# A nanobody against the sheet and helical face of RsfS

The surface covered by this nanobody on the gammaproteobacterial ribosomal silencing factor RsfS spans β-strands, nearby loops and a helical C-terminal stretch. It is mostly aromatic and aliphatic, with aspartates on the strands.

Target sequence: MLREELKDFLADKADDMKAENIQIINVEGKSNVTDFMIVCTGTSKRHVASIAEHASEEVKKMGMDPLAMDGEEQGEWVILDMGTSMLHVMQEEQRELYQLEKLWG

Starting nanobody: QVQLVESGGGLVQAGGSLRLSCAASRSISSILLMGWYRQAPGKQRELVADIFSNGSKIYADSVKGRFTIARDNAKNTAYLQMNSLKPEDTAVYYCNALYWGRGARFLWGQGTQVTVSS

The two are predicted to dock like this:
């Protein structure tokens, strides 16, 4: 899967699980650790974890290996790292606090 | 494997100052954010301050104007300058980082006690 397609695929998989306020942030040239951040909101610890788990399973079905998934135990902010794209699934409190789209947008 | 080493806690009188340090064992350029959370007895852990790799900063409302966070990339270290300390600032302060090196992960320090006496 091409880099440009991966960001859209992650957003689509978050949408499958009813993630709220899905935003894709292009951070090329602004960050040396990834190219795109996909930020979305889950309504509970379980919902946040389920969104990230679904996206992880779907990329694996496409033959890709995530570099990491972390934060699922706490369920407040879970990250799925695919290298060129990162999915950030956050509860509303964390989403409002960190406002990644304003920091990097 | 990245490790966080915290220092700078202690006992101080109200109105006093302390400076917390958090050193990362690897290059700070592989760290999206560094900062501190704190946990007082009987309360949930709360954000105090964060500094992002692009220099952006976040402060809890309760510490704005009194606390300053900074990052020294050459030393892979973040600093929290805490001025005008109040008894309400008494807590264990935990360094926190989001590391991006080989897969993103959250890192936590062991915590350092800050006690502000009246």
């Amino acid at each position: 899967m091409l880099r440009e397609e991966l960001k859209d695929f992650l957003a689509d998989k978050a949408d499958d699980m009813k993630a709220e306020n899905i935003q894709i942030i292009n951070v090329e040239g602004k960050s040396n650790v990834t190219d795109f951040m996909i930020v979305c909101t889950g309504t509970s610890k379980r919902h946040v974890a389920s969104i990230a788990e679904h996206a992880s399973e779907e990329v694996k079905k496409m033959g890709m290996d995530p570099l990491a998934m972390d934060g699922e135990e706490q369920g407040e902010w879970v990250i799925l790292d695919m290298g060129t794209s990162m999915l950030h699934v956050m509860q509303e409190e964390q989403r409002e606090l960190y406002q990644l789209e304003k920091l990097w947008g | 494997q990245v490790q966080l080493v915290e220092s700078g806690g202690g006992l101080v009188q109200a109105g006093g100052s302390l400076r917390l340090s958090c050193a990362a064992s690897r290059s700070i350029s592989s760290i999206l954010l560094m900062g501190w959370y704190r946990q007082a007895p009987g309360k949930q852990r709360e954000l105090v301050a964060d500094i992002f790799s692009n220099g952006s900063k976040i402060y809890a409302d309760s510490v704005k104007g009194r606390f300053t966070i900074a990052r020294d990339n050459a030393k892979n270290t973040a600093y929290l300058q805490m001025n005008s300390l109040k008894p309400e600032d008494t807590a264990v302060y935990y360094c926190n980082a989001l590391y991006w090196g080989r897969g993103a992960r959250f890192l936590w320090g062991q915590g350092t006690q800050v006690t502000v006496s009246s």

Numbering is sequential along each chain and follows no antibody scheme. Residues belong to the nanobody unless assigned to the target. Every structure and outcome here is computed, and none is measured.

In the starting design, L33, Y37, D50, F52 and I58 surround target Y98, while L32 meets target W104. CDR3 covers the strands with L98, W100 and F106, and its backbone hydrogen-bonds to target D70 and D81. At each step a script applies swaps to the incumbent, the best design so far.

## CDR3 on the strands, CDR1 and CDR2 by the helical stretch

Step 1, L32G+F106L, is predicted to be strongly damaging. In the incumbent, CDR1 residue L32 rests against target W104, and CDR3 residue F106 lies across target D70, G71, W77 and I79. The variant cannot be placed reliably. Both swaps remove nonpolar surface next to a tryptophan, so either could be responsible.

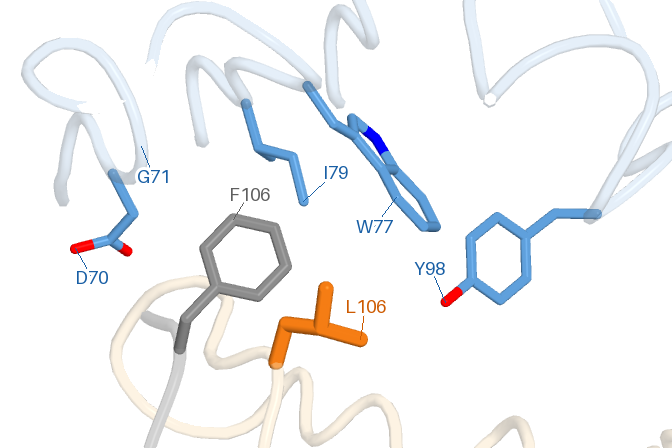
F106L beside target D70, G71, W77 and I79, with the old side chain gray, the new one orange and target residues blue. Dashes in these pictures mark polar contacts in a single prediction; only those that persist from model to model count as bonds in the text.

In step 2, L33A+N54L is also predicted to be severely damaging. L33 in CDR1 bridges target W77 and Y98, whereas N54 in CDR2 only grazes target L103. No dependable binding geometry emerges. Alanine is probably too short to bridge the rings, though its effect is not isolated.

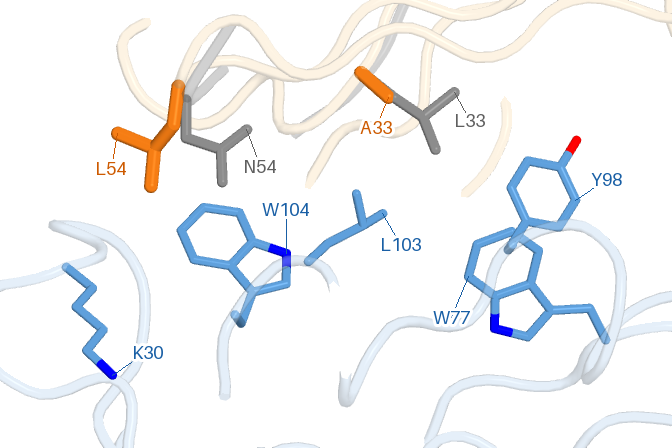
L33A+N54L overlaid on the incumbent's pose, with target W77, Y98, L103 and W104.

Step 3 tries F52M+N54L, which is predicted to be damaging. The CDR2 ring of F52 contacts target Y98, L100 and L103, and the variant's placement is uncertain. Flexible methionine may fit this helical patch less well, but N54L could contribute too.

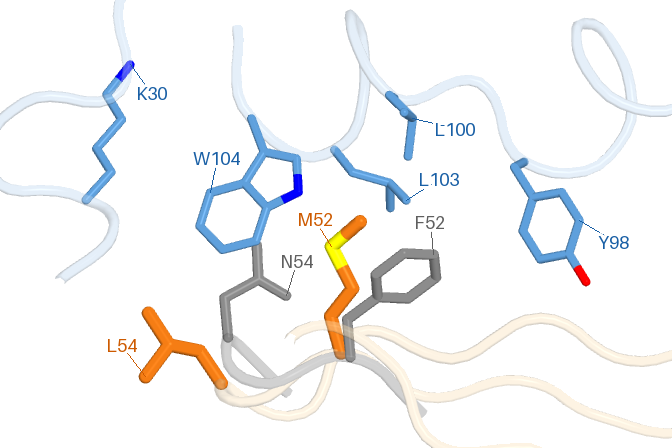
F52M+N54L overlaid on the incumbent's pose, with target Y98, L100 and L103.

For S29L+F106W, step 4, the predicted effect is damaging. S29 in CDR1 has no persistent target contact, while tryptophan enlarges the ring lying over target W77 and I79. Without a trustworthy model of the complex, a disturbed CDR1 cannot be distinguished from a poorly fitting ring.

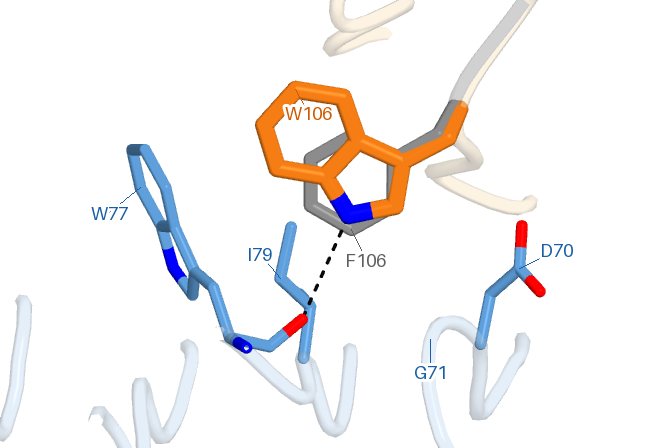
F106W beside target D70, G71, W77 and I79.

Step 5 introduces G103K+A104H and is predicted to be highly damaging. In CDR3, G103 skims target L67, A68 and D81, and A104 sits against that aspartate, hydrogen-bonding to it through the backbone. The variant has no clear pose, perhaps because bulky side chains crowd a loop running close to the sheet.

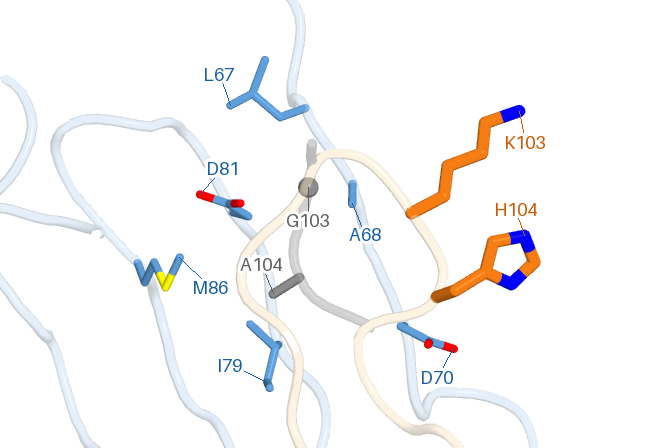
G103K+A104H overlaid on the incumbent's pose, with target L67, A68, D81 and M86.

S29P alone, in step 6, is predicted to be strongly damaging. The serine has no lasting contact to lose, yet the complex becomes uncertain. Proline restricts the backbone and removes its amide hydrogen, which may distort CDR1 ahead of L32 and L33.

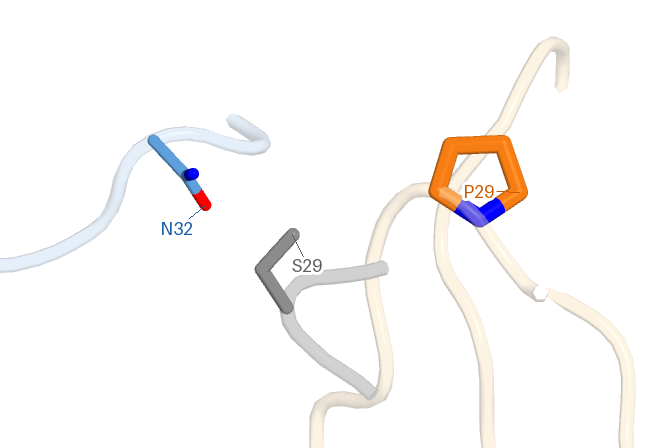
S29P overlaid on the incumbent's pose, near target N32.

Step 7 pairs S29N+G103Q, with a damaging predicted result. Neither original residue engages the target closely, and the variant yields no reliable contacts to compare. One possibility is that CDR3 needs the small size or backbone freedom of glycine near target D81.

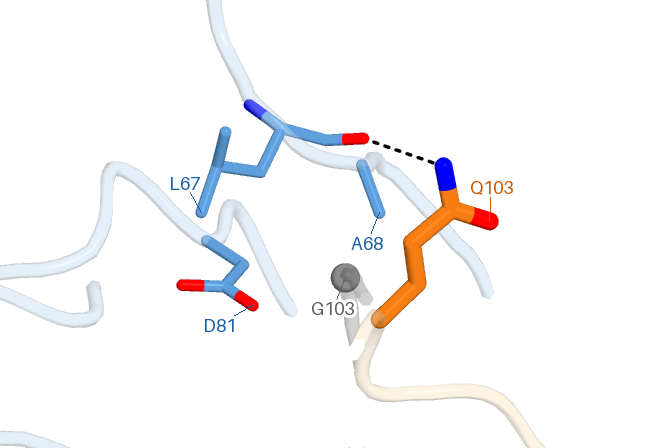
G103Q beside target L67, A68 and D81.

N54V+F106S, step 8, is predicted to be severely damaging. Valine replaces an asparagine at the fringe of target L103, and serine removes the ring covering target W77 and I79. No pose is well supported. Loss of the ring seems the likelier cause, although the swaps are not separated.

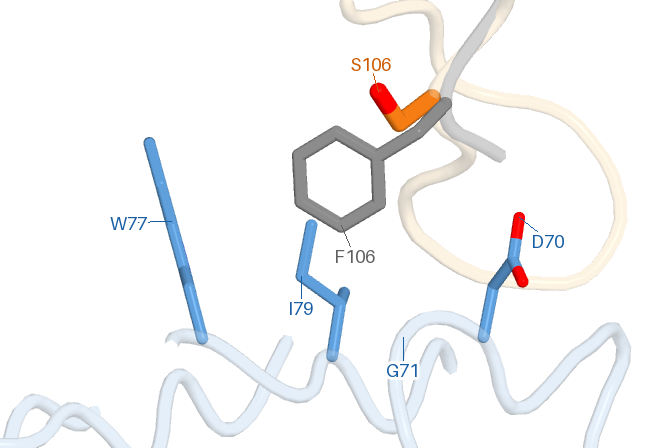
F106S overlaid on the incumbent's pose, with target D70, G71, W77 and I79.

In step 9, F106Y by itself is predicted to be strongly damaging. Tyrosine adds only a hydroxyl to the ring beside target D70, G71, W77 and I79, yet the nanobody loses its well-defined placement. That polar group may be hard to accommodate with the rest of the starting sequence, which remains the incumbent.

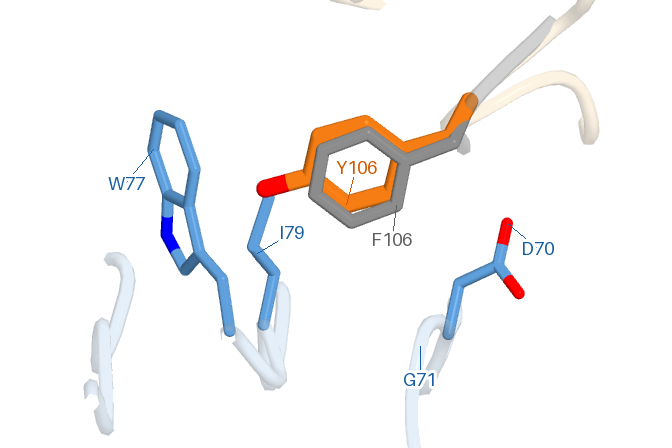
F106Y overlaid on the incumbent's pose, with target D70, G71, W77 and I79.

Step 10, W100L+F106W, is predicted to be advantageous. Where W100 contacts target V33, M37 and M86, the smaller leucine meets target W104. W106 keeps the backbone hydrogen bond to target D70 and adds one to the backbone of target W77, which a phenylalanine side chain cannot do. L32 also gains target L103. Since F106W appears in the damaging step 4, either W100L supplies or enables the gain, or S29L masks it there. Both swaps carry forward.

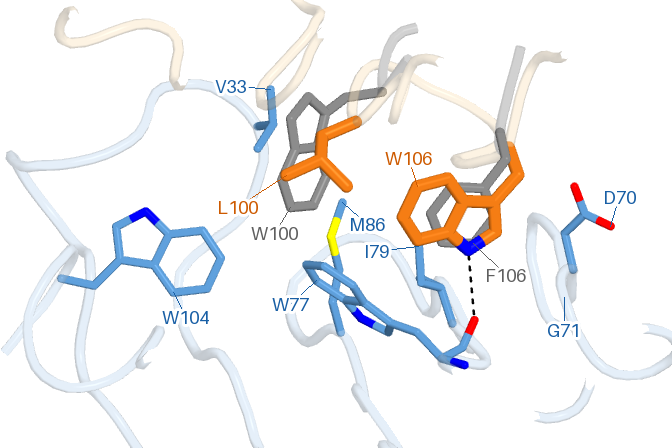
W100L+F106W among target V33, D70, W77, I79, M86 and W104.

## Around target Y98 and the CDR3 tip

F52L, step 11, is predicted to be advantageous and joins the incumbent. Phenylalanine at this stage touches target Y98 and L103. Leucine keeps the tyrosine contact, while N54 settles against target L103. The benefit belongs to this swap alone, and may arise because a smaller hydrophobic group lets CDR2 sit closer to the helical stretch.

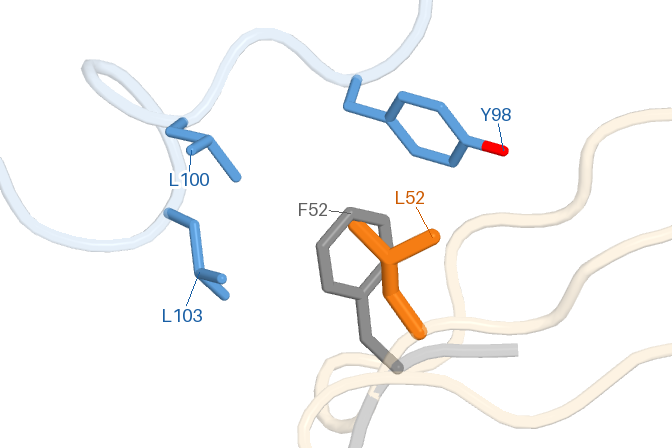
F52L beside target Y98, L100 and L103.

Step 12 makes L32N+L52I and is predicted to be highly damaging. L32 nestles among target W77, L103 and W104, and L52 leans on target Y98. The variant's pose is unresolved. A polar amide probably suits that nonpolar cluster poorly, and isoleucine's branch near the backbone may also spoil the CDR2 fit.

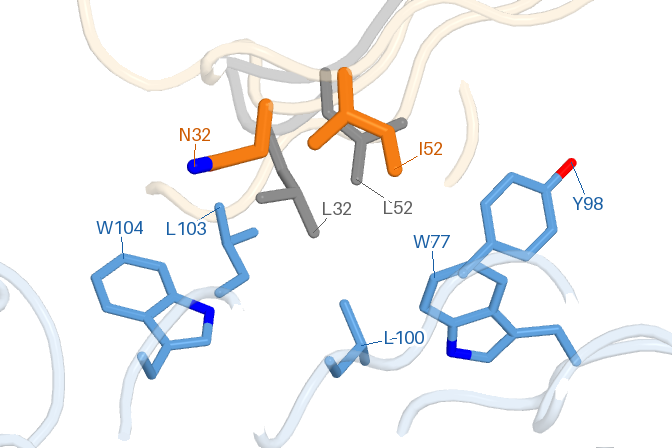
L32N+L52I with target W77, Y98, L103 and W104.

With G101R+G103N in step 13, the predicted effect is again strongly damaging. At the CDR3 tip, G101 brushes target V33, D81 and M86, and the G103 backbone now hydrogen-bonds to target D81. No convincing complex is obtained. As in steps 5 and 7, adding side chains to a glycine-rich turn may cause crowding or strain.

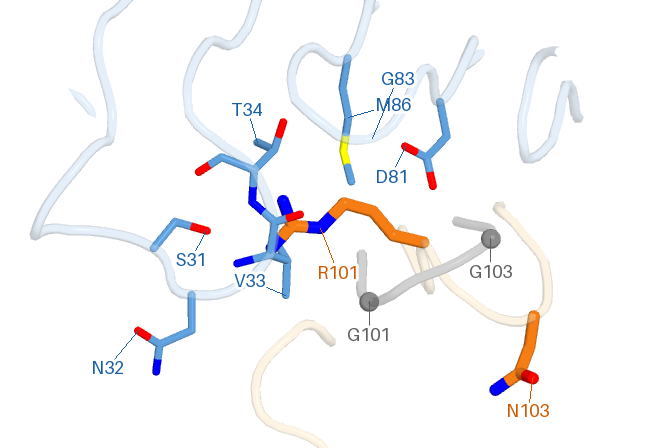
G101R+G103N overlaid on the incumbent's pose, with target V33, D81, G83 and M86.

Step 14, L52V+G101S, is predicted to be severely damaging. V52 contacts target L103 instead of target Y98, while S101 stays in only glancing contact with target V33 and D81. The shorter valine may be unable to reach the tyrosine, although losing glycine's flexibility could matter as well.

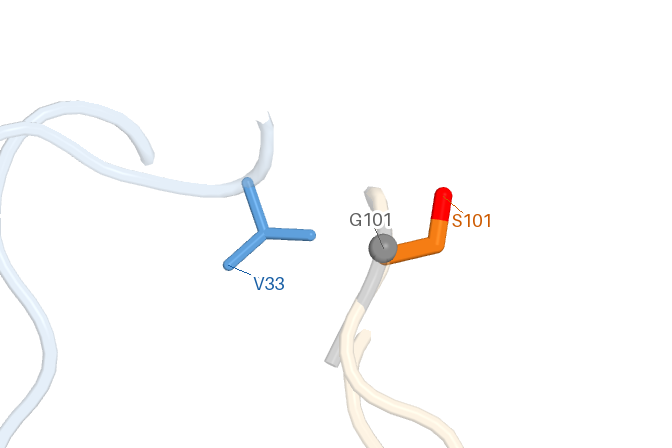
G101S beside target V33.

L33M+L100M is predicted to be damaging in step 15. M33 retains target W77 and Y98. M100 retains target M86, H88 and W104, the leucine's current partners, and adds target M37. These contacts do not explain the result; the cost of ordering more flexible side chains is one possible reason.

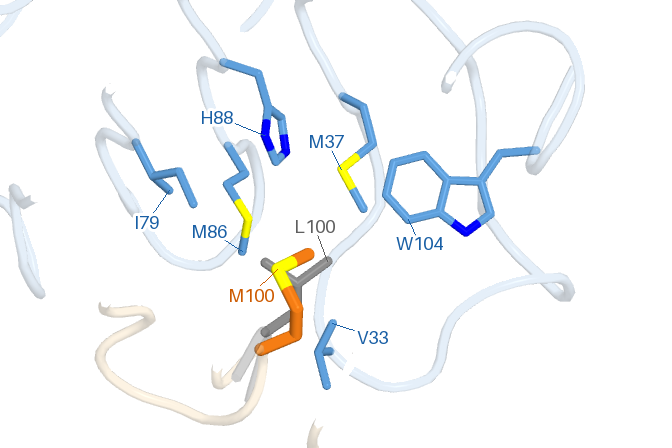
L100M among target V33, M37, M86, H88 and W104.

Step 16 brings L52W+R102A, predicted to be strongly damaging. W52 extends beyond target Y98 to target W77, L100, L103 and W104, while alanine at CDR3 position 102 loosens the contact with target L67. Elsewhere, framework Y37 gains a hydrogen bond to target Y98, L47 gains target L97, and nanobody L100 gains target V33. However, L32 loses target W77 and L103, and N54 loses target L103. The large indole seems to displace its neighbors, so wider contact need not mean a better fit, though R102A may share the cost.

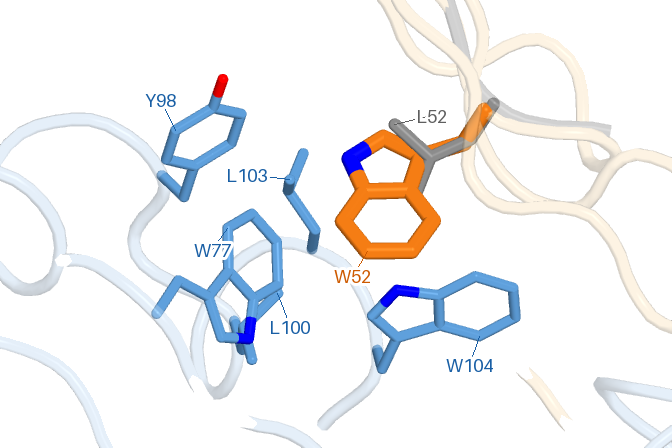
L52W with target W77, Y98, L100, L103 and W104, the incumbent overlaid on the variant's pose.

## The rim and the strand site at target D70

In step 17, S30D+N54D is predicted to be advantageous, and both swaps are kept. D30 in CDR1 grazes target V33 as serine does, and D54 preserves the contact with target L103, so contacts offer no explanation. Added negative charge at the rim might alter electrostatics or loop shape, but no new salt bridge is seen.

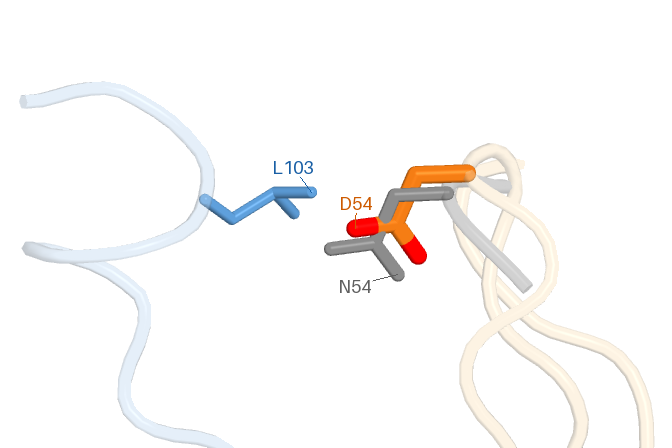
N54D beside target L103.

Step 18, Y99D+W106Y, is predicted to be advantageous and becomes the incumbent. CDR3 position 99 has no stable target contact before or after. Y106 keeps the hydrogen bonds to target D70 and the target W77 backbone, trading packing against target W77 for target G71 and I79. Nanobody L100 also gains target V33. The contrast with step 9 suggests that tyrosine's fit depends on Y99D or on earlier swaps such as W100L, although Y99D could itself supply the gain.

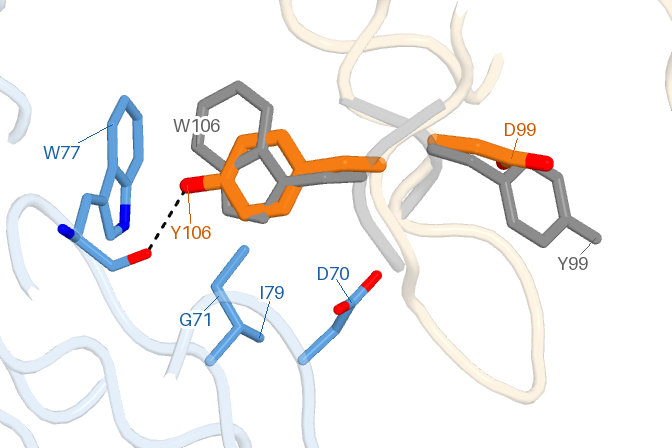
Y99D+W106Y with target D70, G71, W77 and I79.

## The whole interface

The best design is that of step 18, carrying S30D+F52L+N54D+Y99D+W100L+F106Y. Together these swaps are predicted to be strongly advantageous over the start, and the interface is modelled with confidence.

Final nanobody: QVQLVESGGGLVQAGGSLRLSCAASRSISDILLMGWYRQAPGKQRELVADILSDGSKIYADSVKGRFTIARDNAKNTAYLQMNSLKPEDTAVYYCNALDLGRGARYLWGQGTQVTVSS

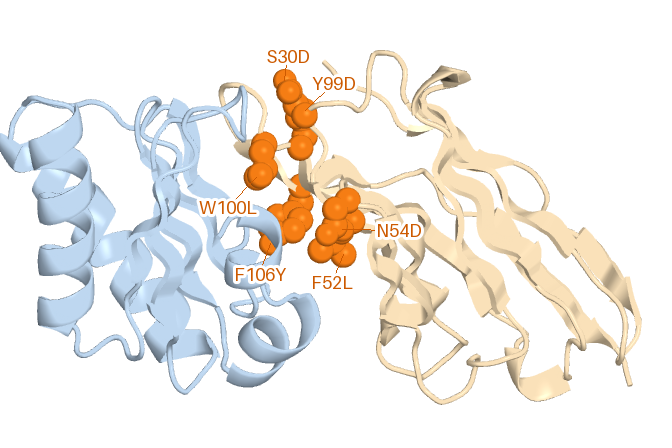
The final complex, with the target pale blue, the nanobody pale orange and side chains that differ from the start as orange spheres.

The predictions favor leucine-sized hydrophobic groups around the target's aromatic residues. L32, L33 and L98 cover target W77, nanobody L100 reaches target V33, M86 and W104, and L52 and I58 flank target Y98, which hydrogen-bonds to D50. The clearest preference is for leucine over phenylalanine at 52. Variants with isoleucine, valine, methionine or tryptophan there fare worse, always alongside another swap.

On the strands, the models favor CDR3 backbone hydrogen bonds to target D70 and D81, small residues at 101, 103 and 104, and an aromatic ring at 106. Tryptophan or tyrosine there can hydrogen-bond to the target W77 backbone, but each succeeds only in some sequence contexts. Aspartates at 30, 54 and 99 are compatible with the favored design, although none is tested alone.

The predictions argue against proline at 29 and, on the evidence of paired swaps, against small or polar replacements at 32 and 33, nonaromatic residues at 106, and added bulk at the CDR3 tip.